How can a small protein grip a helical surface where greasy leucines and methionines lie among glutamines and charged side chains? It has to cover the nonpolar groups without stranding polar ones away from water or a partner. That is the problem posed by the flagellar hook-basal body protein FliE of Listeria monocytogenes, the target of this 76-residue minibinder.

Target sequence: MAIESINAASVLPKVTLGETAKTDNAAGAGNTFTQMLDSMSDTQSNAQTSVSNLLTTGEGNASDVLIQMKKAESEMKTAAVIRDNVIESYKQLLNMQV

Starting binder: SDELSDEEKIEFIKEVAKILPRIIKYLKKYKGKGVKKLIKNAIKIAKSLIKYAKKKDDQEEIIEELKEIIEELESL

Backbone model:
Amino acid sequence: MAIESINAASVLPKVTLGETAKTDNAAGAGNTFTQMLDSMSDTQSNAQTSVSNLLTTGEGNASDVLIQMKKAESEMKTAAVIRDNVIESYKQLLNMQV
Amino acid sequence: SDELSDEEKIEFIKEVAKILPRIIKYLKKYKGKGVKKLIKNAIKIAKSLIKYAKKKDDQEEIIEELKEIIEELESL
Repeated sequence: MAIESINAASVLPKVTLGETAKTDNAAGAGNTFTQMLDSMSDTQSNAQTSVSNLLTTGEGNASDVLIQMKKAESEMKTAAVIRDNVIESYKQLLNMQV
Repeated sequence: SDELSDEEKIEFIKEVAKILPRIIKYLKKYKGKGVKKLIKNAIKIAKSLIKYAKKKDDQEEIIEELKEIIEELESL
């Protein structure tokens, strides 16, 4: 019974990692970028409301709002890297077409 | 839990004002409808900071920095 766990562990991590990386480079990155834009919009909208409440009423937590702002920045940084990679992959596909 | 003092609110404003230029840097790389909403929200954040800072003494420097941030966002 325990033997199946050893075989599955040796195969699953390698297969999952390799297949996911190969199949999702262009199309998967584009979908991820769109989802990140939606997440960034929600994060920033929540931060806007929290900033306003904190300054006008004194309610809320300044550290949490700063973390939200830094998270929004980090999401934008990550999205820029993903978008650049998608653009480069698309250019490579276009160069292969005649 | 803890209520913020006026000094802590000003320090908070200064910290947000440091983040906004970095957000602008990445917004310049994007073009599209999603970016417009992000720009609009950033402007609203900066305007909220200015509104509070104008009520406090000796905050002219941070107010001018925030005005420059808004001008840059509006130019996008």

All structures and binding outcomes here are computational estimates, and none has been measured. Each mutant is built on, and compared with, the best design so far, called the parent sequence.

## Mutant 1: F12I, Y26F, L38K

Binder Phe12 sits in the target's nonpolar patch of Val51, Leu54, Leu55, Ala62, Val65 and Leu66. Binder Tyr26 meets target Met76 and Lys77, and binder Leu38 meets target Met40, Ser41 and Gln44. How should this mutant rank against the parent sequence?

Below it, the prediction says, with no reliable bound arrangement. Lost nonpolar contact is a plausible cause, though no single mutation can be blamed.

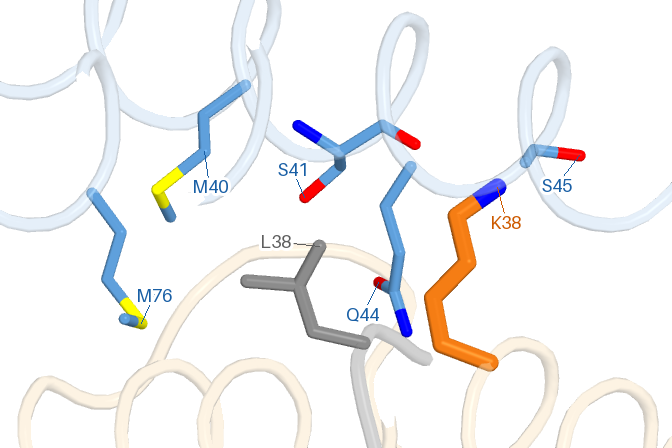
L38K near target Met40, Ser41 and Gln44, with the old side chain gray, the new one orange and target residues blue. Each close-up shows one of several predicted models, with close polar atoms joined by dashes; the text goes by what most predictions agree on, which may be fewer bonds.

## Mutant 2: F12L, I45F

Binder Phe12 occupies that same patch, while binder Ile45 rests against target Gln48 and Met69. Do these mutations raise, lower or preserve binding?

They lower predicted binding and leave the binder's placement uncertain. Both keep a hydrophobic side chain, which suggests that shape matters too.

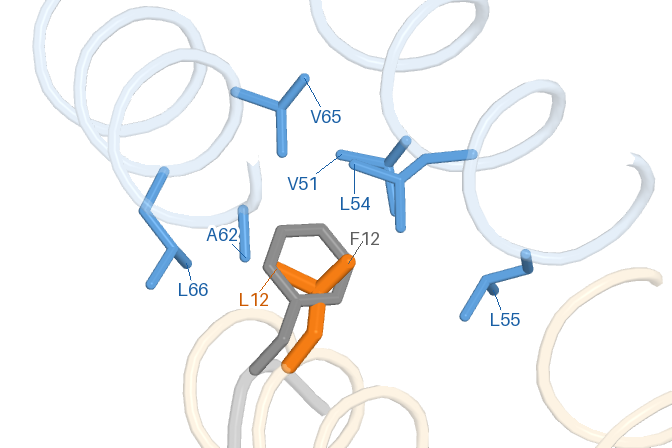
F12L amid target Val51, Leu54, Leu55 and Leu66.

## Mutant 3: S1D, R22Q, N41L, E60D

Binder Arg22 forms a salt bridge with target Glu73, and binder Asn41 touches target Gln44. The binder's Ser1 and Glu60 have no lasting target contact. How does the interaction change?

It is predicted to weaken. No dependable structure emerges to explain why, although glutamine cannot keep the salt bridge.

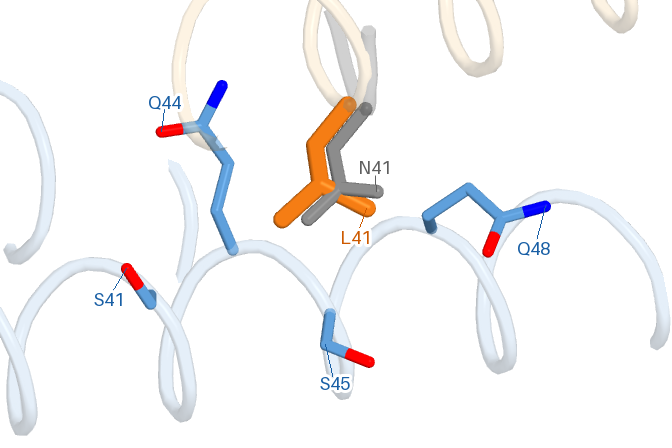
N41L beside target Ser41, Gln44, Ser45 and Gln48.

## Mutant 4: K9W, F12V, Y30I, L38Y

Alongside binder Phe12 and Leu38, this changes Lys9, which touches target Leu55. Binder Tyr30 lies against target Phe33, Ala79, Ala80 and Arg83, and hydrogen-bonds to the target backbone at Met76 and Ala80. Does binding rise?

No, it is expected to fall, and the binder cannot be placed with confidence. Valine may be too small to replace Phe12, but the other mutations could contribute.

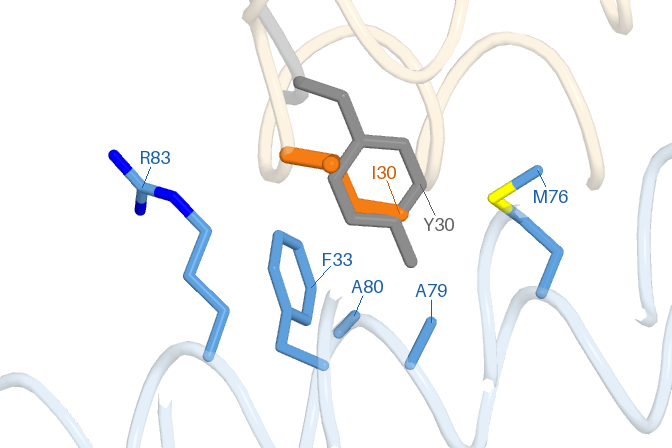
Y30I near target Phe33, Ala79, Ala80 and Arg83.

## Mutant 5: V16Y, Y26D, K29Y, A42L

Binder Tyr26 leans on target Met76 and Lys77. The other three only graze the target: Val16 at Leu66 and Met69, Lys29 at Ala80 and Arg83, and Ala42 at Gln44. Where should this mutant rank?

Its computed rank is below the parent sequence, with no trustworthy geometry. The larger residues may crowd the interface, or aspartate may sit poorly near target Glu73.

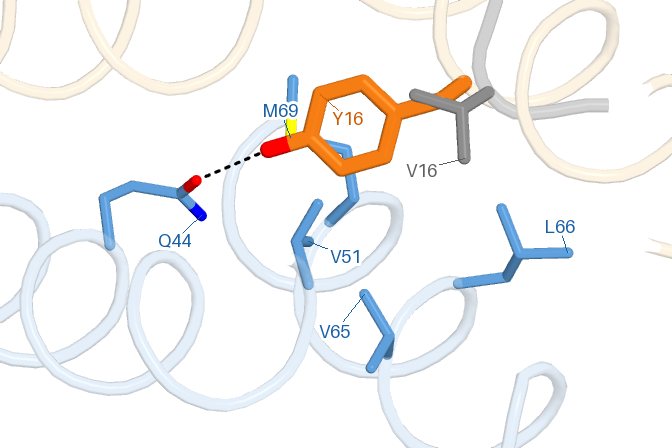
V16Y among target Val51, Val65, Leu66 and Met69.

## Mutant 6: I13V, Y30L

Binder Ile13 touches target Leu55, and binder Tyr30 makes its backbone hydrogen bonds beside target Phe33 and Ala80. Does shrinking both raise, lower or preserve binding?

It raises predicted binding greatly, and this becomes the parent sequence. Binder Val13 still touches target Leu55. Binder Leu30 gives up the hydrogen bonds but stays against target Phe33, Ala79 and Ala80, while binder Ile19 and Lys29 gain contact with target Glu73 and Ala80, respectively. Leucine may fit this nonpolar spot better and let the helix settle, though neither mutation is tested alone.

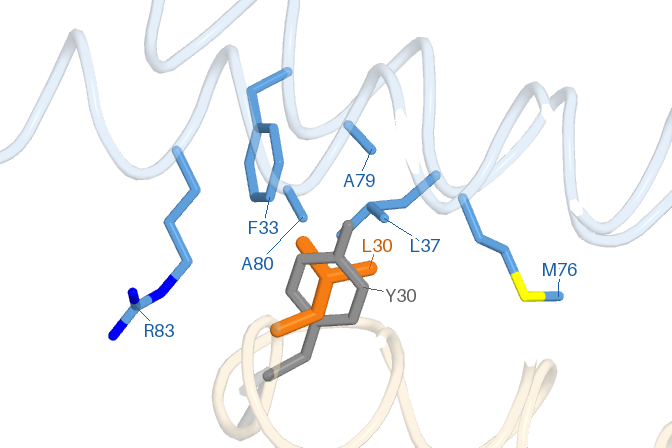
Y30L beside target Phe33, Ala79 and Ala80.

## Mutant 7: D2N, R22N, N41F

Binder Asp2 has no steady partner, and binder Arg22 pairs with target Glu73. Binder Asn41 now touches target Gln44 and Ser45 and hydrogen-bonds to the target's Ser41 backbone. How is the interaction altered?

Hardly at all in the prediction, so the parent sequence stays. Binder Asn22 hydrogen-bonds to target Glu73, and binder Phe41 reaches from target Gln44 to Met69 and Met76. Losses elsewhere, including binder Phe12's contact with target Leu66, may offset the gains.

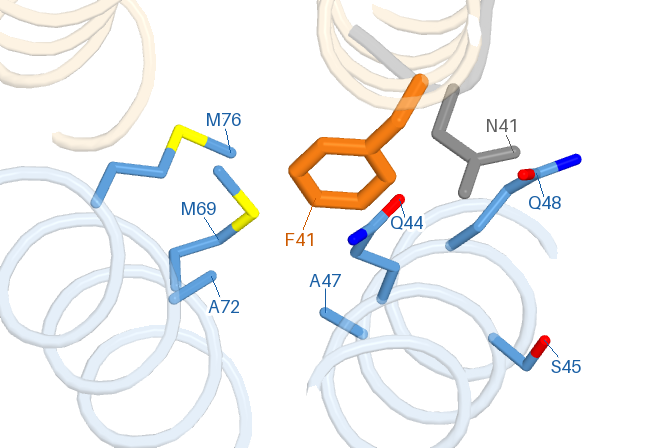
N41F among target Gln44, Gln48, Met69 and Met76.

## Mutant 8: L4S, Y26W, V35F, K37L

Binder Leu4 touches target Leu54, and binder Tyr26 covers target Glu73, Met76 and Lys77. Binder Val35 brushes target Leu37, while binder Lys37 meets target Ser41. Does binding rise?

No, predicted binding stays about flat, and the mutations are dropped. Binder Trp26 hydrogen-bonds to target Glu73, and binder Phe35 engages target Leu37 and Met40. However, binder Ser4 loses its hold, binder Leu37 makes only faint contact and the Arg22 salt bridge disappears, so the effects may cancel.

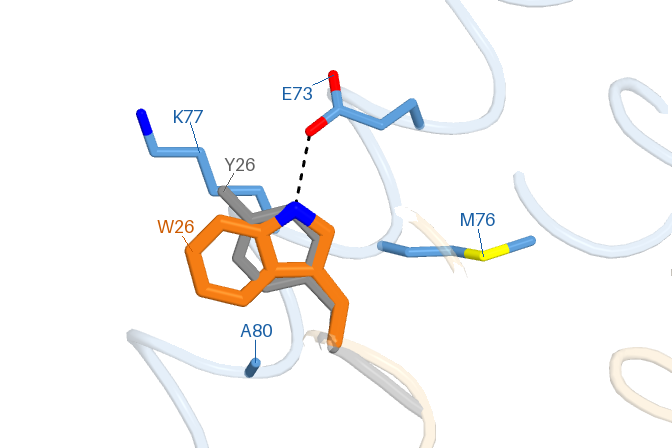
Y26W near target Glu73, Met76, Lys77 and Ala80, with the old binder laid onto the new pose.

## Mutant 9: R22I, G34V

Binder Arg22 holds its salt bridge to target Glu73, and binder Gly34 skims target Leu37. How should this pair rank?

Below the parent sequence in predicted binding. Binder Val34 gains contact with target Leu37, but binder Ile22 lies against target Glu73 with no polar group to offer, and binder Ile19 loses target Lys70 and Glu73. Covering a carboxylate without a partner may be the cost.

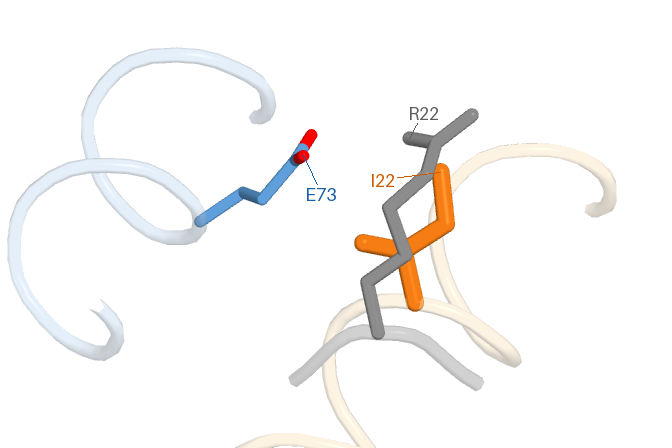
R22I beside target Glu73.

## Mutant 10: I19Y, L30N, N41A

Binder Ile19 touches target Met69, Lys70 and Glu73; binder Leu30 meets target Phe33, Ala79 and Ala80; and binder Asn41 engages target Ser41, Gln44 and Ser45. Is binding raised, lowered or preserved?

It is predicted to drop sharply, and no convincing complex forms. Polar asparagine in Leu30's nonpolar spot is one suspect, and the extra bulk at position 19 another.

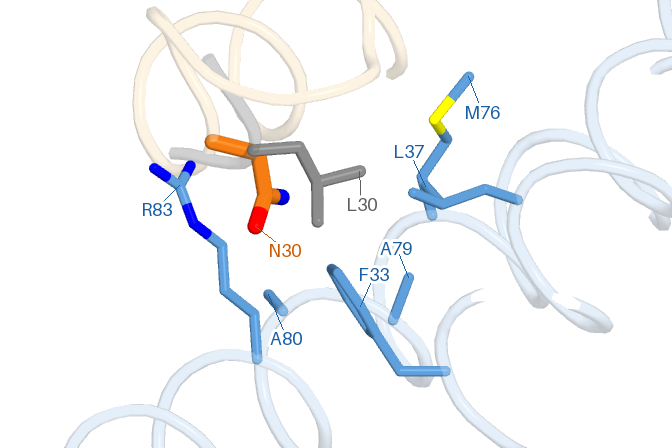
L30N near target Phe33, Ala79 and Ala80.

## Mutant 11: D2N, N41F, A42S, L49A

Binder Asp2 has no steady contact, and binder Asn41 sits by target Ser41, Gln44 and Ser45. Binder Ala42 just reaches target Gln44, as binder Leu49 does target Val51 and Leu55. What happens to the interaction?

The modelled interaction is enhanced, giving a new parent sequence. Binder Phe41 lies over target Gln44 and Ser45, and binder Ser42 hydrogen-bonds to that glutamine. Binder Leu20 and Leu30 gain target Met69 and Met76, respectively. Since D2N and N41F bring no net gain alongside R22N in mutant 7, A42S or L49A may make the difference.

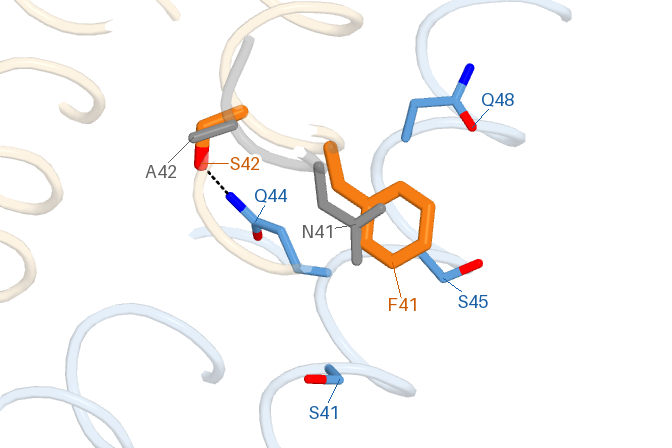
N41F and A42S beside target Gln44, Ser45 and Gln48.

## Mutant 12: K9L, A17I, R22N

Binder Lys9 touches target Leu55, binder Ala17 has no regular target contact, and binder Arg22 pairs with target Glu73. Does binding rise?

Yes, slightly, according to the prediction, and all three mutations are carried forward. Binder Leu9 covers target Leu54 as well as Leu55, binder Asn22 hydrogen-bonds to target Glu73, and binder Asn2 gains a backbone hydrogen bond with target Gly60. The added nonpolar contact may help, and the salt bridge appears replaceable.

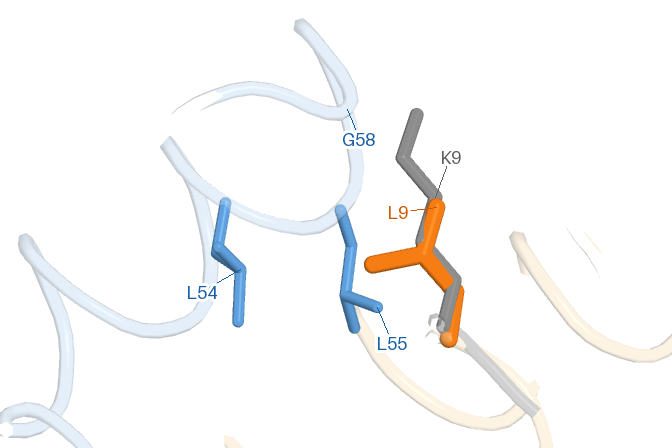
K9L beside target Leu54, Leu55 and Gly58.

## Mutant 13: N2D, K18T, N22Q, F41R

Binder Asn2 and Asn22 hydrogen-bond to target Gly60 and Glu73, respectively. Binder Lys18 lacks a steady partner, and binder Phe41 covers target Gln44 and Ser45. Where should this mutant rank?

Far below the parent sequence, by computation. Without a credible bound structure, the contacts cannot explain it, though every mutant so far that puts a non-phenylalanine replacement at position 41 has fared worse.

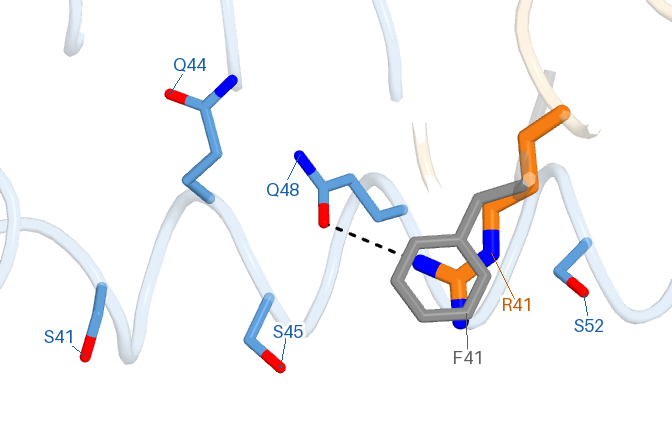
F41R near target Gln44, Ser45 and Gln48.

## Mutant 14: L4Y, F12W, G34W, F41H

Binder Leu4 holds target Leu54 and Gly58, next to the patch filled by binder Phe12. Binder Gly34 grazes target Leu37, and binder Phe41 rests on target Gln44 and Ser45. Do these mutations raise, lower or preserve binding?

They lower predicted binding greatly. The binder shifts: its Trp12 keeps only target Ala62, Val65 and Leu66, its Trp34 lands near target Val51, and its His41 moves to target Leu54 and Leu55, which binder Leu9 abandons. The larger rings probably do not fit the original arrangement.

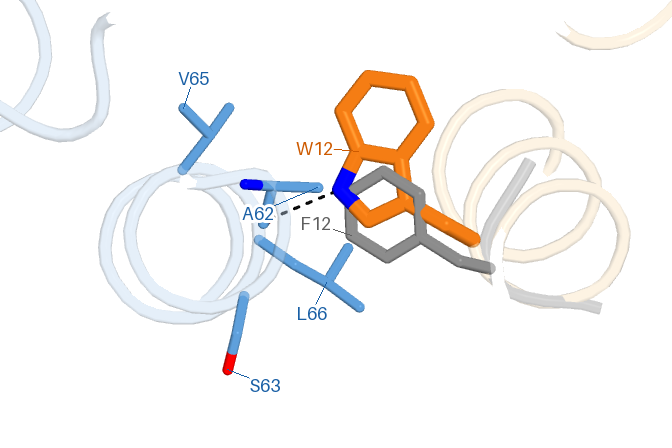
F12W near target Ala62, Val65 and Leu66, with the old binder laid onto the new pose.

## Mutant 15: Y26D, K29R, F41K

Binder Tyr26 covers target Glu73, Met76 and Lys77. Binder Lys29 contacts target Ala80 and Arg83 and forms a salt bridge with Asp84, while binder Phe41 covers target Gln44 and Ser45. How does the interaction respond?

It is diminished in the prediction. Binder Arg29 keeps lysine's contacts, and binder Lys41 adds a hydrogen bond to target Ser45. Binder Asp26, however, brings negative charge close to target Glu73, which loses its hydrogen bond to binder Asn22. Repulsion is a likely contributor.

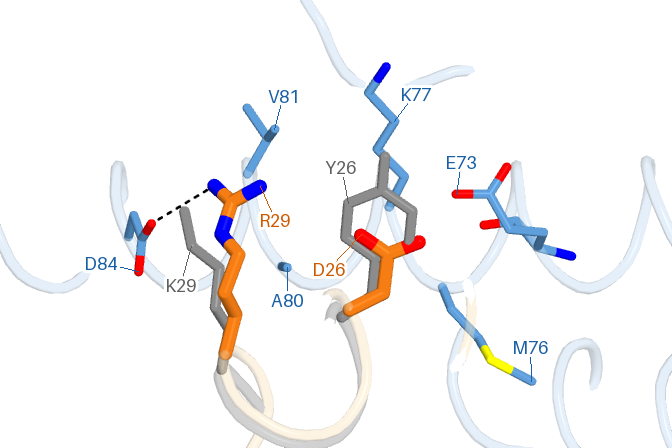
Y26D and K29R near target Glu73, Lys77, Ala80 and Asp84.

## Mutant 16: E3V, L9K, N22R

Binder Glu3 brushes target Gly58 and Glu59, binder Leu9 covers target Leu54 and Leu55, and binder Asn22 bonds to target Glu73. Does binding rise?

No, predicted binding falls slightly. Binder Val3 touches target Gly58, binder Lys9 contacts target Leu55 but not Leu54, and binder Arg22 regains its salt bridge, while the one between binder Lys29 and target Asp84 is lost. Two of these mutations undo changes from mutant 12, so the result fits a small advantage for Leu9 and Asn22 together.

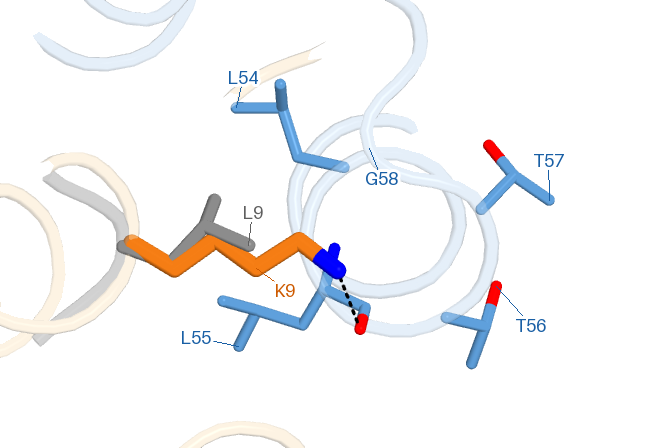
L9K beside target Leu54, Leu55 and Gly58.

## The design and its interface

The best design is mutant 12, predicted to bind far better than the start. It carries D2N, K9L, I13V, A17I, R22N, Y30L, N41F, A42S and L49A.

Its sequence: SNELSDEELIEFVKEVIKILPNIIKYLKKLKGKGVKKLIKFSIKIAKSAIKYAKKKDDQEEIIEELKEIIEELESL

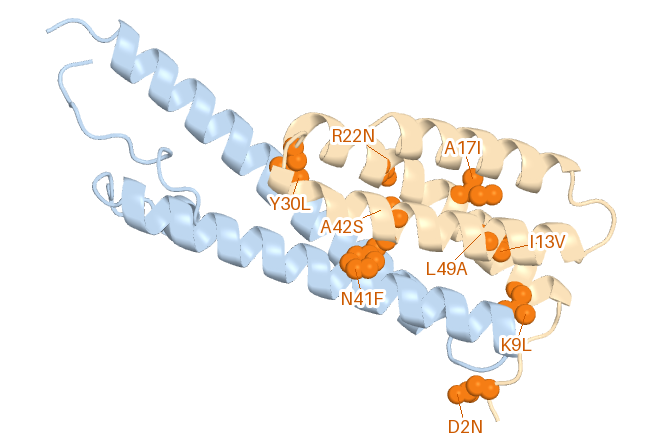
The final complex, with the target pale blue, the binder pale orange and side chains that differ from the start as orange spheres.

The predictions favor a binder whose first helix lays a closely fitted nonpolar stripe along FliE. At one end, binder Phe12, supported by Leu4, Leu9 and Val13, covers the patch around target Leu54 and Leu55. Midway, binder Val16, Ile19 and Leu20 meet target Met69, and binder Ile23 and Leu27 meet target Met76. At the other end, binder Leu30 fits against target Ala79 and Ala80.

Near target Glu73, they favor asparagine or arginine at binder position 22 and tyrosine or tryptophan at 26. On the binder's second helix, they favor Leu38, Phe41 and a hydrogen-bonding Ser42 around target Gln44, with binder Ile45 reaching target Met69.

They argue against replacing binder Phe12, placing aspartate at 26, isoleucine or glutamine at 22, asparagine at 30 or a positive charge at 41, and adding several bulky rings at once. Because every mutant combines mutations, each of these preferences remains an inference.